The target is a nuclear transport factor 2 family protein from Trichocoleus.

Target sequence: MNTHLTVARQYLSALERGVGRDELATFFTDDVVQEEFPNRLVPNGATRDLNALLEGNERGKQIMARQYYNITNIVEASDLVVLEVQWSGTLAHAVGPLAAGDTMHARFAVFLEFRDGKISAQRNYDCFEPW

Starting binder: MKLREKFGFKNVESSEELEKELREFVESVFKNVFGEDYKNEKITWDELAILLLGHPFPGGNHLSLLKAVNAAKEEKGSEVEPTADEIVDVLMNL

Predicted complex (target, then binder):
Amino acid sequence: MNTHLTVARQYLSALERGVGRDELATFFTDDVVQEEFPNRLVPNGATRDLNALLEGNERGKQIMARQYYNITNIVEASDLVVLEVQWSGTLAHAVGPLAAGDTMHARFAVFLEFRDGKISAQRNYDCFEPW
Amino acid sequence: MKLREKFGFKNVESSEELEKELREFVESVFKNVFGEDYKNEKITWDELAILLLGHPFPGGNHLSLLKAVNAAKEEKGSEVEPTADEIVDVLMNL
């Protein structure tokens, strides 16, 4: 039996493993809406459809050597999973003041809404540590 | 190395097309950050590099453009604060 929490854990694991767009797409409904609220990487936030979120993941994999999603808290409701995450990402290439091999750190709150066992909405509140 | 090879835009056949694609992208990032009155706004090359992590690159991959931005920083200095127009001019002339 697959719970929404099981799907949420599998989704974060897929991001850590750097899976391709076809595999990553299986977690979402075709009409998913992903919202990233204002943060240090995207000062005015962004709203993404399925194609845009898949393209973003592909491009991010070229810049990151690795990333980790450590879940520190979980809140579940019928069609909603909320995760608190300690995130880190290690750069494969220099980016501004950060060198290759440097690690970025953040705390995320990730809201995942489900429909028919798939993520139909995602909202991220990404609190990056300064660099 | 050819300038267009540094940026990774798809289907670009001329320097004019390359500059157009680059300008559209850089201006879209500035408009997202600063709003409609972005033309006189300034950022450092370091700030631009960080923004590239957060903004999807529509025509190719971020790596080629990121490397060009890093090269511009090396040439111009980390304290320099170009406008969008100046960024495009510098990158096209690397």

All structures here are modeled, so every effect on binding is a prediction, not a measurement.

## Design 1

The starting binder is the first template, meaning the best design so far. Its L53 (helix 3) packs against target L41, I63, V95 and M104, loop residue P58 grazes target R59, and L66 (helix 4) meets target I63 and V95. Which binds more strongly, L53M+P58M+L66F or the template?

Result: The template is predicted to be stronger. M53 and F66 keep the same partners, but M58 has no steady contact, and binder V33, N61 and H62 lose packing. The new side chains may shift the fit.

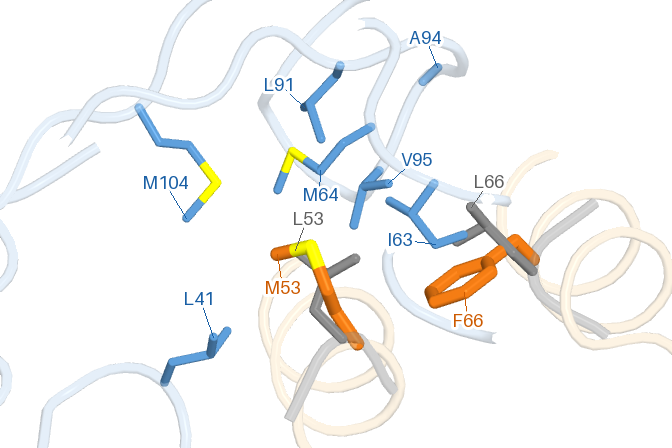
L53M and L66F beside target L41, I63 and V95, with old side chains gray, new ones orange and target residues blue. These views use one predicted model apiece and draw its polar contacts as dashes; the discussion ignores those that don't recur across predictions.

## Design 2

Binder L51 (helix 3) rests on target P43, L63 (helix 4) on target H93, and L53 in the hydrophobic patch around target V95. Does L51A+L53R+L63F help or harm?

Result: It harms predicted binding greatly, leaving no reliable pose. Burying arginine's charge in that patch is a plausible cause.

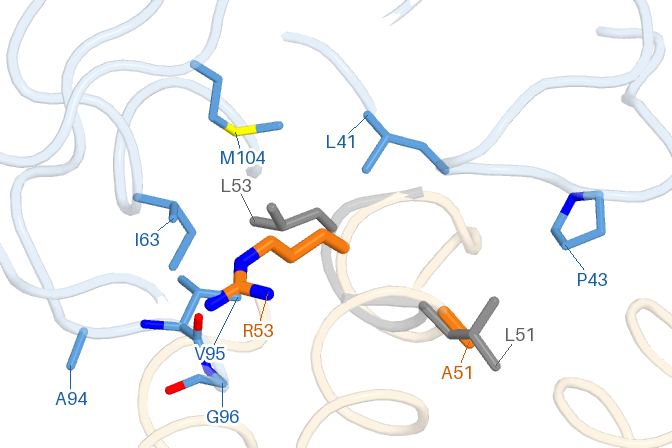
L53R and L51A overlaid on the template's pose, near target L41, P43 and V95.

## Design 3

In helix 3, binder A49 packs against target V95, and G54 brushes target L41, V42 and R48. Binder L63 contacts target H93. Is A49G+G54S+L63I affinity-enhancing, affinity-reducing or neutral?

Result: Affinity-enhancing in the model, so it becomes the template. S54 hydrogen-bonds to the target's L41 backbone, and binder I63 reaches target Q62, I63 and H93. These gains may outweigh the lighter touch of G49 and lost packing at binder V33 and N61.

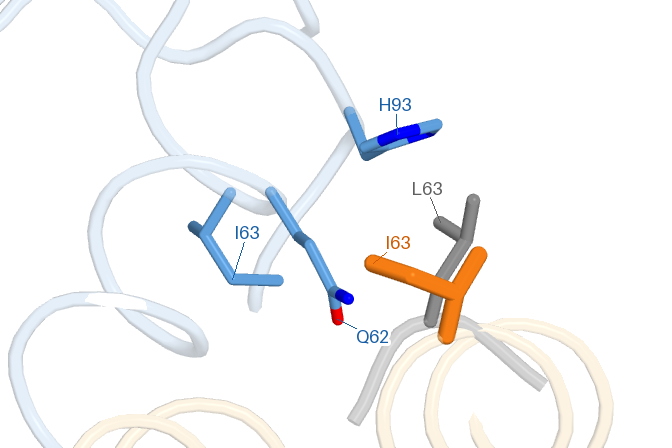
L63I beside target Q62, I63 and H93.

## Design 4

Binder L51 still lies on target P43, and L53 against target L41, I63, V95 and M104. How does L51F+L53D affect binding?

Result: Predicted binding is severely impaired, and no dependable complex emerges. Aspartate is costly to strip of water, so it probably suits this nonpolar patch poorly.

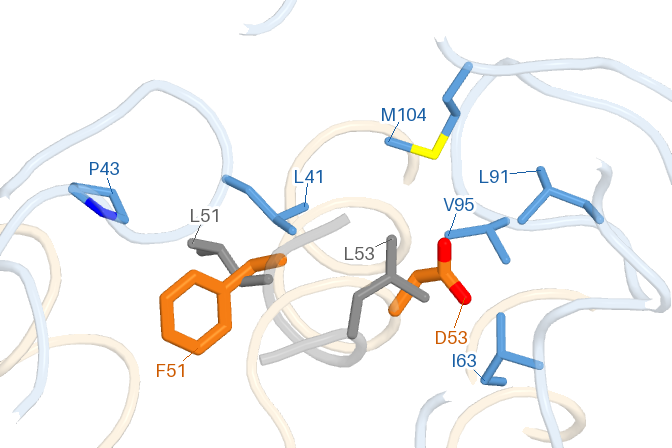
L53D and L51F overlaid on the template's pose, near target L41, P43 and V95.

## Design 5

Binder G49 skims target V95 and G96, while its neighbor I50 packs against target P97 and W131. For someone considering an order, does G49K+I50M bind better or worse?

Result: Far worse, by prediction, with no convincing placement. Lysine may crowd the target loop, and flexible methionine may fit the two rings less snugly than isoleucine.

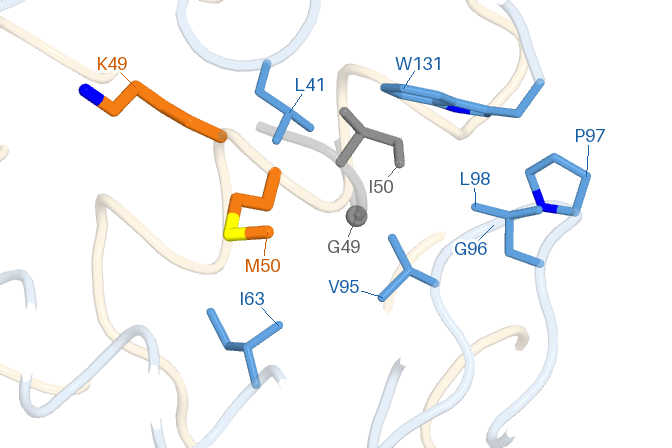
I50M and G49K near target V95, G96, P97 and W131.

## Design 6

Binder D46 (helix 3) lies against target G96 and P97, with G49 and I50 farther along that loop's surface. Which is stronger, D46E+G49A+I50S or the template?

Result: The template, by a wide computed margin; the variant's pose is uncertain. The starting binder accommodates A49, so suspicion falls on the longer E46 or on serine's loss of hydrophobic bulk.

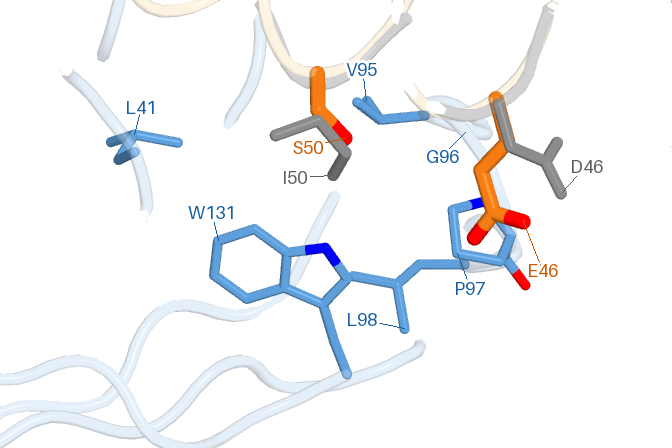
I50S and D46E overlaid on the template's pose, near target G96, P97 and W131.

## Design 7

Binder D46 and G49 line the target's V95–P97 stretch, and L53 also touches V95. Does D46H+G49L+L53M help or harm?

Result: It does great harm in the model, which cannot dock it reliably. M53 holds its contacts in design 1, making bulk at 46 or 49 the likelier problem.

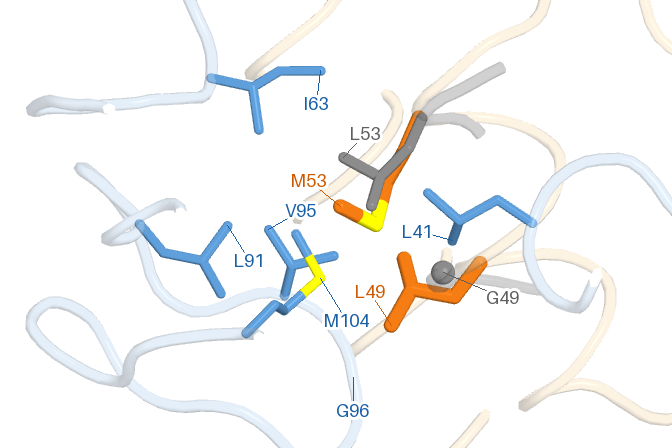
L53M and G49L near target L41, V95 and G96.

## Design 8

Binder N32 (helix 2) makes a backbone hydrogen bond to target N44. L52 (helix 3) and loop residue T83 have no steady target contact. How is N32S+L52E+T83S classified?

Result: Predicted to be affinity-enhancing, and now the template. S32 keeps the bond, while E52 and S83 form no lasting contact. Binder S54 gains packing on target V42, and L66 on target H93; binder L53 loses target M104, and binder I63 loses target I63. These shifts do not clearly explain the gain.

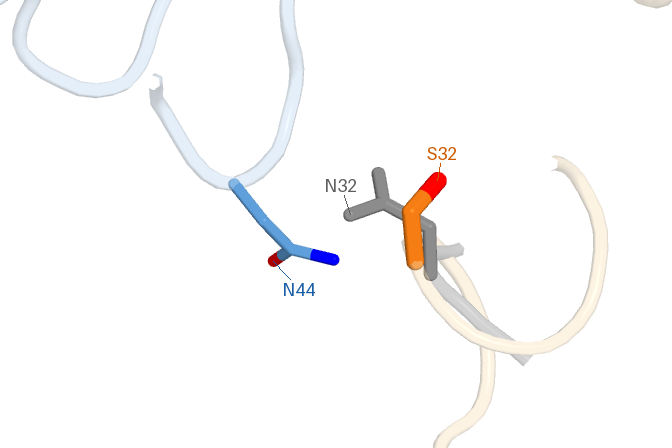
N32S beside target N44.

## Design 9

Binder D46 touches target G96 and P97, and L53 now packs against target L41, I63 and V95. What is the outcome of D46K+L53I?

Result: Sharply impaired binding is predicted, without a trustworthy pose. Isoleucine stays nonpolar but branches closer to the backbone, so either shape at 53 or the longer, oppositely charged K46 could be responsible.

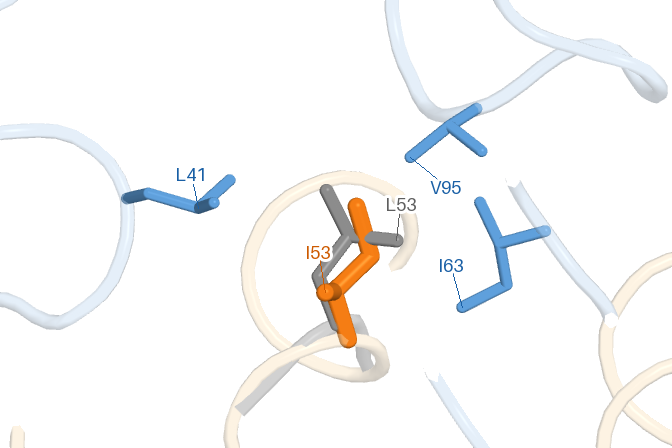
L53I near target L41, I63 and V95.

## Design 10

Binder S54 sits against target V42, and K67 (helix 4) only brushes target H93. Does S54W+K67T promise better or worse binding?

Result: Much worse binding is expected. W54 still packs on V42, and T67 has no steady contact. That hardly explains the drop, though tryptophan may be too large here.

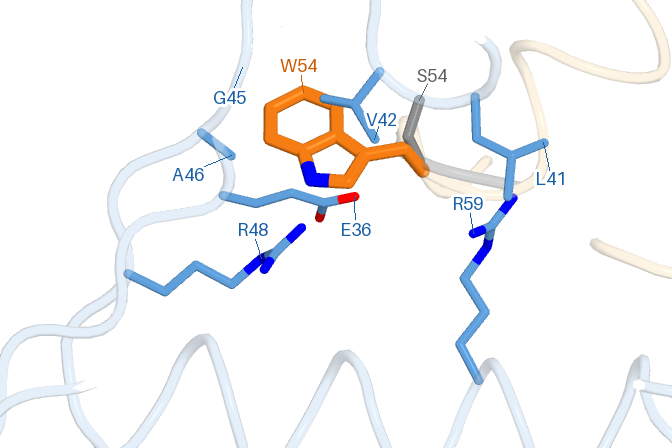
S54W among target L41, V42, R48 and R59.

## Design 11

Binder I50 packs against target L41, P97 and W131. From helix 4, N70 and K73 hydrogen-bond to the backbone of target A94 and G96, respectively. How does I50K+N70M+K73R rank against the template?

Result: The template appears far stronger, and the variant has no reliable pose. K50 brings charge to a hydrophobic site and M70 lacks asparagine's hydrogen-bonding amide; both probably matter.

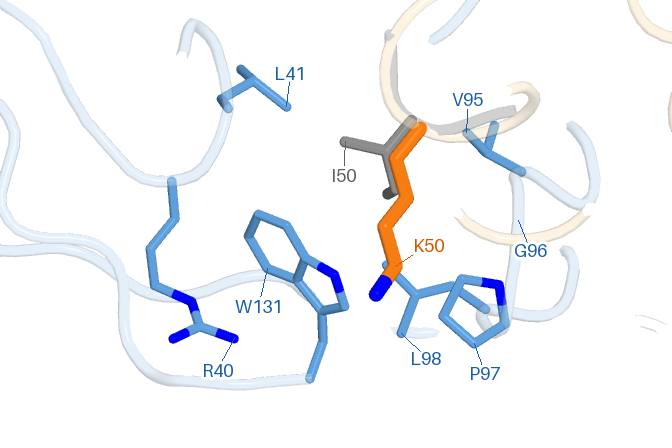
I50K overlaid on the template's pose, near target L41, P97 and W131.

## Design 12

Binder S32 bonds to target N44, while L53 and L66 share target V95, with L66 also touching H93. Does S32R+L53Q+L66N help or harm?

Result: It harms modeled binding badly, leaving the placement unresolved. Swapping both leucines for polar amides likely weakens the hydrophobic center of the interface.

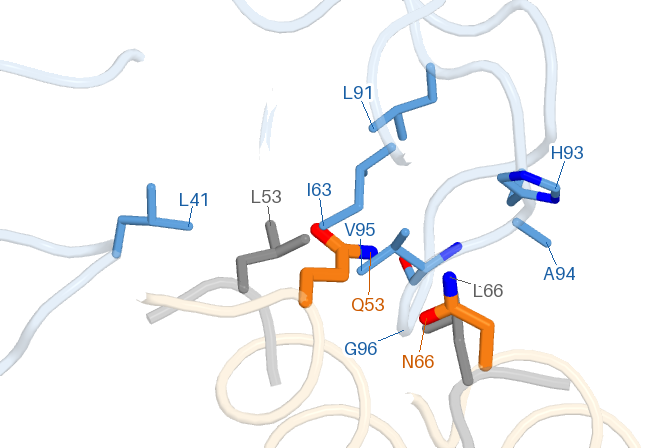
L53Q and L66N overlaid on the template's pose, near target L41, H93 and V95.

## Design 13

Binder L53 spans target L41, I63 and V95, and binder I63 contacts target Q62 and H93. Is L53V+I63Y enhancing, reducing or neutral?

Result: Strongly affinity-reducing in the prediction, with no credible complex. Valine may be too short to fill the patch, or tyrosine too bulky for its site.

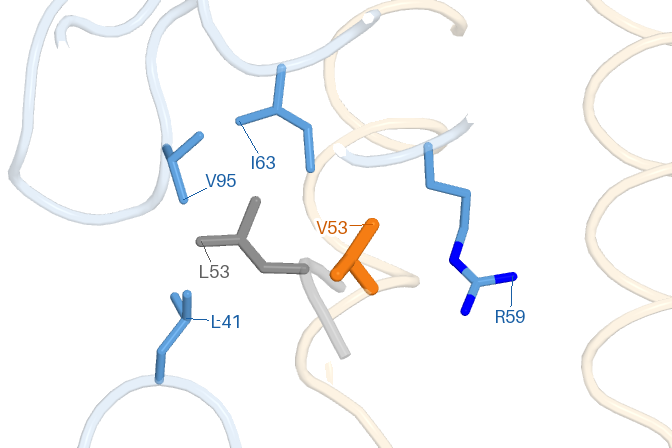
L53V near target L41, I63 and V95.

## Design 14

Binder S54 packs against target V42 and loop residue P56 against target R59, while P82 makes no steady contact. What does S54G+P56S+P82L do to binding?

Result: Predicted binding is essentially unchanged, and the template stays. G54 and S56 touch the target only lightly and L82 has no steady partner, but binder L53 regains target M104, perhaps compensating. Neither S54 nor P56 seems indispensable.

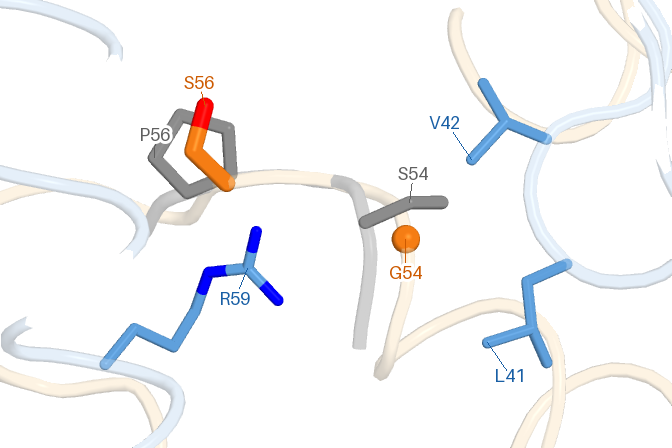
S54G and P56S near target L41, V42 and R59.

## Design 15

Binder S32 bonds to target N44, L66 packs against target H93 and V95, and K73 bonds to target G96. Would S32T+L66W+K73Q bind better or worse if ordered?

Result: Far worse in the model, which finds no dependable pose. Tryptophan may overfill the site, and the shorter glutamine may miss G96.

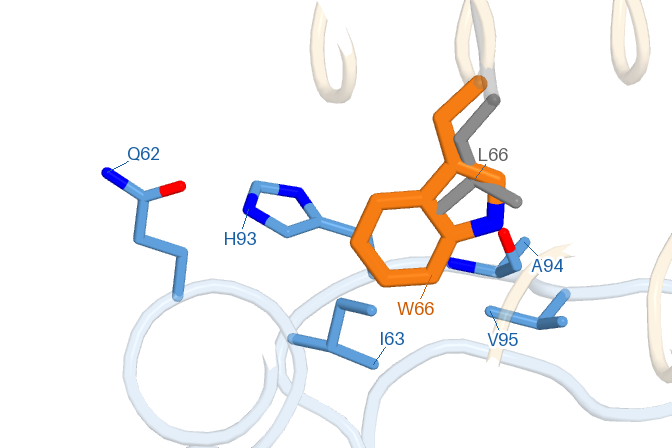
L66W near target I63, H93 and V95.

## Design 16

Binder P56 leans on target R59, and K73 hydrogen-bonds to the target's G96 backbone. Which is stronger, P56R+K73L or the template?

Result: The template is predicted to be much stronger; the variant cannot be placed with confidence. Leucine's side chain cannot make the G96 bond. Serine is tolerated at 56 in design 14, but arginine may repel R59.

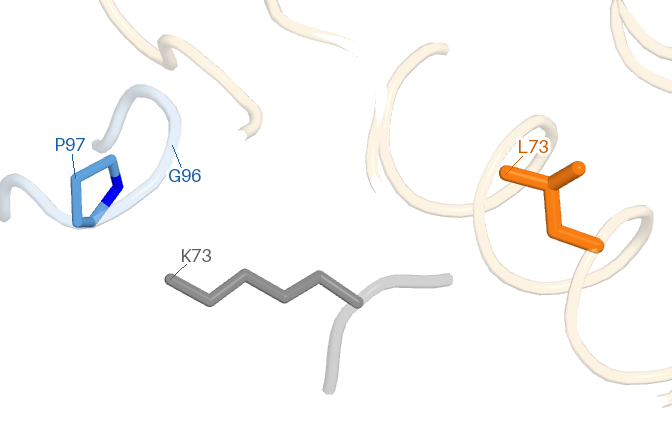
K73L overlaid on the template's pose, near target G96 and P97.

## Design 17

Binder E52 has no steady target contact, and H62 (helix 4) packs against target R59 and I63. Does E52L+H62D help or harm?

Result: It helps predicted binding and becomes the template. D62 forms a salt bridge with target R59, and the restored L52 hydrogen-bonds to that arginine through its backbone. The charge pairing is a likely contributor, though neither mutation is tested alone.

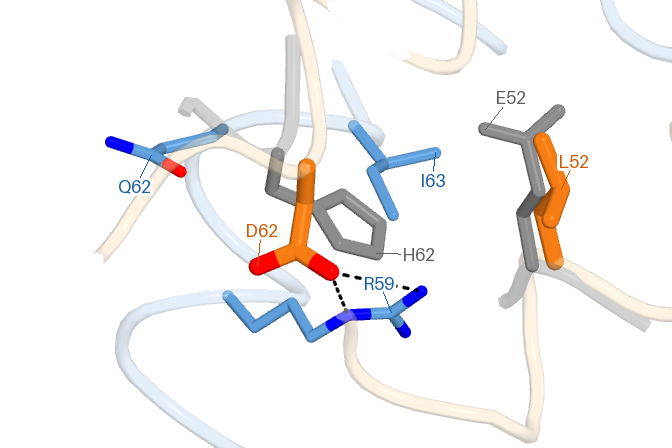
H62D and E52L near target R59, Q62 and I63.

## What this target wants

Design 17 is the best overall, with a confidently modeled interface and far better predicted binding than the start. It carries N32S+A49G+G54S+H62D+L63I+T83S.

Final binder: MKLREKFGFKNVESSEELEKELREFVESVFKSVFGEDYKNEKITWDELGILLLSHPFPGGNDISLLKAVNAAKEEKGSEVEPSADEIVDVLMNL

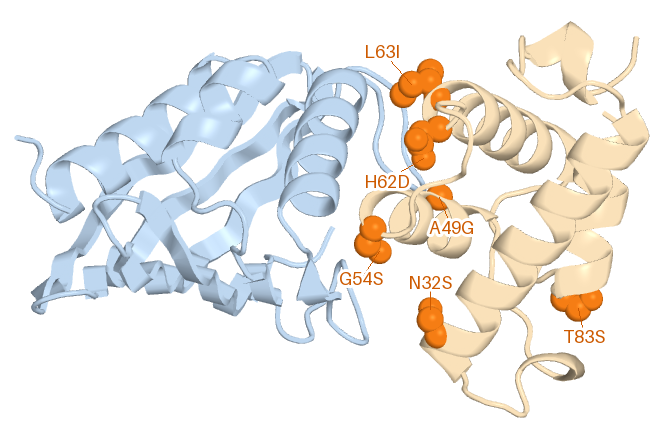
The final complex, with the target pale blue, the binder pale orange and side chains that differ from the start as orange spheres.

The predictions favor a center of medium-sized aliphatic binder residues: I50 on target P97 and W131, L51 on target P43, L53 on target L41, I63 and V95, and I63 and L66 by target H93.

Around that center, they favor polar partners. Binder N70 and K73 bond to the backbone of target A94 and G96, and the backbone at binder 32 bonds to target N44. Target R59 takes an acidic partner in binder D62, plus backbone bonds from binder 52 and 53. Small residues suit binder 49 and 54, and every design replacing D46 fares poorly.

The predictions disfavor charged or polar side chains at binder 50 and 53, bulk at 49 and 54, aromatic rings at 63 and 66, and replacing K73. Because mutations always come in groups, each preference is an inference.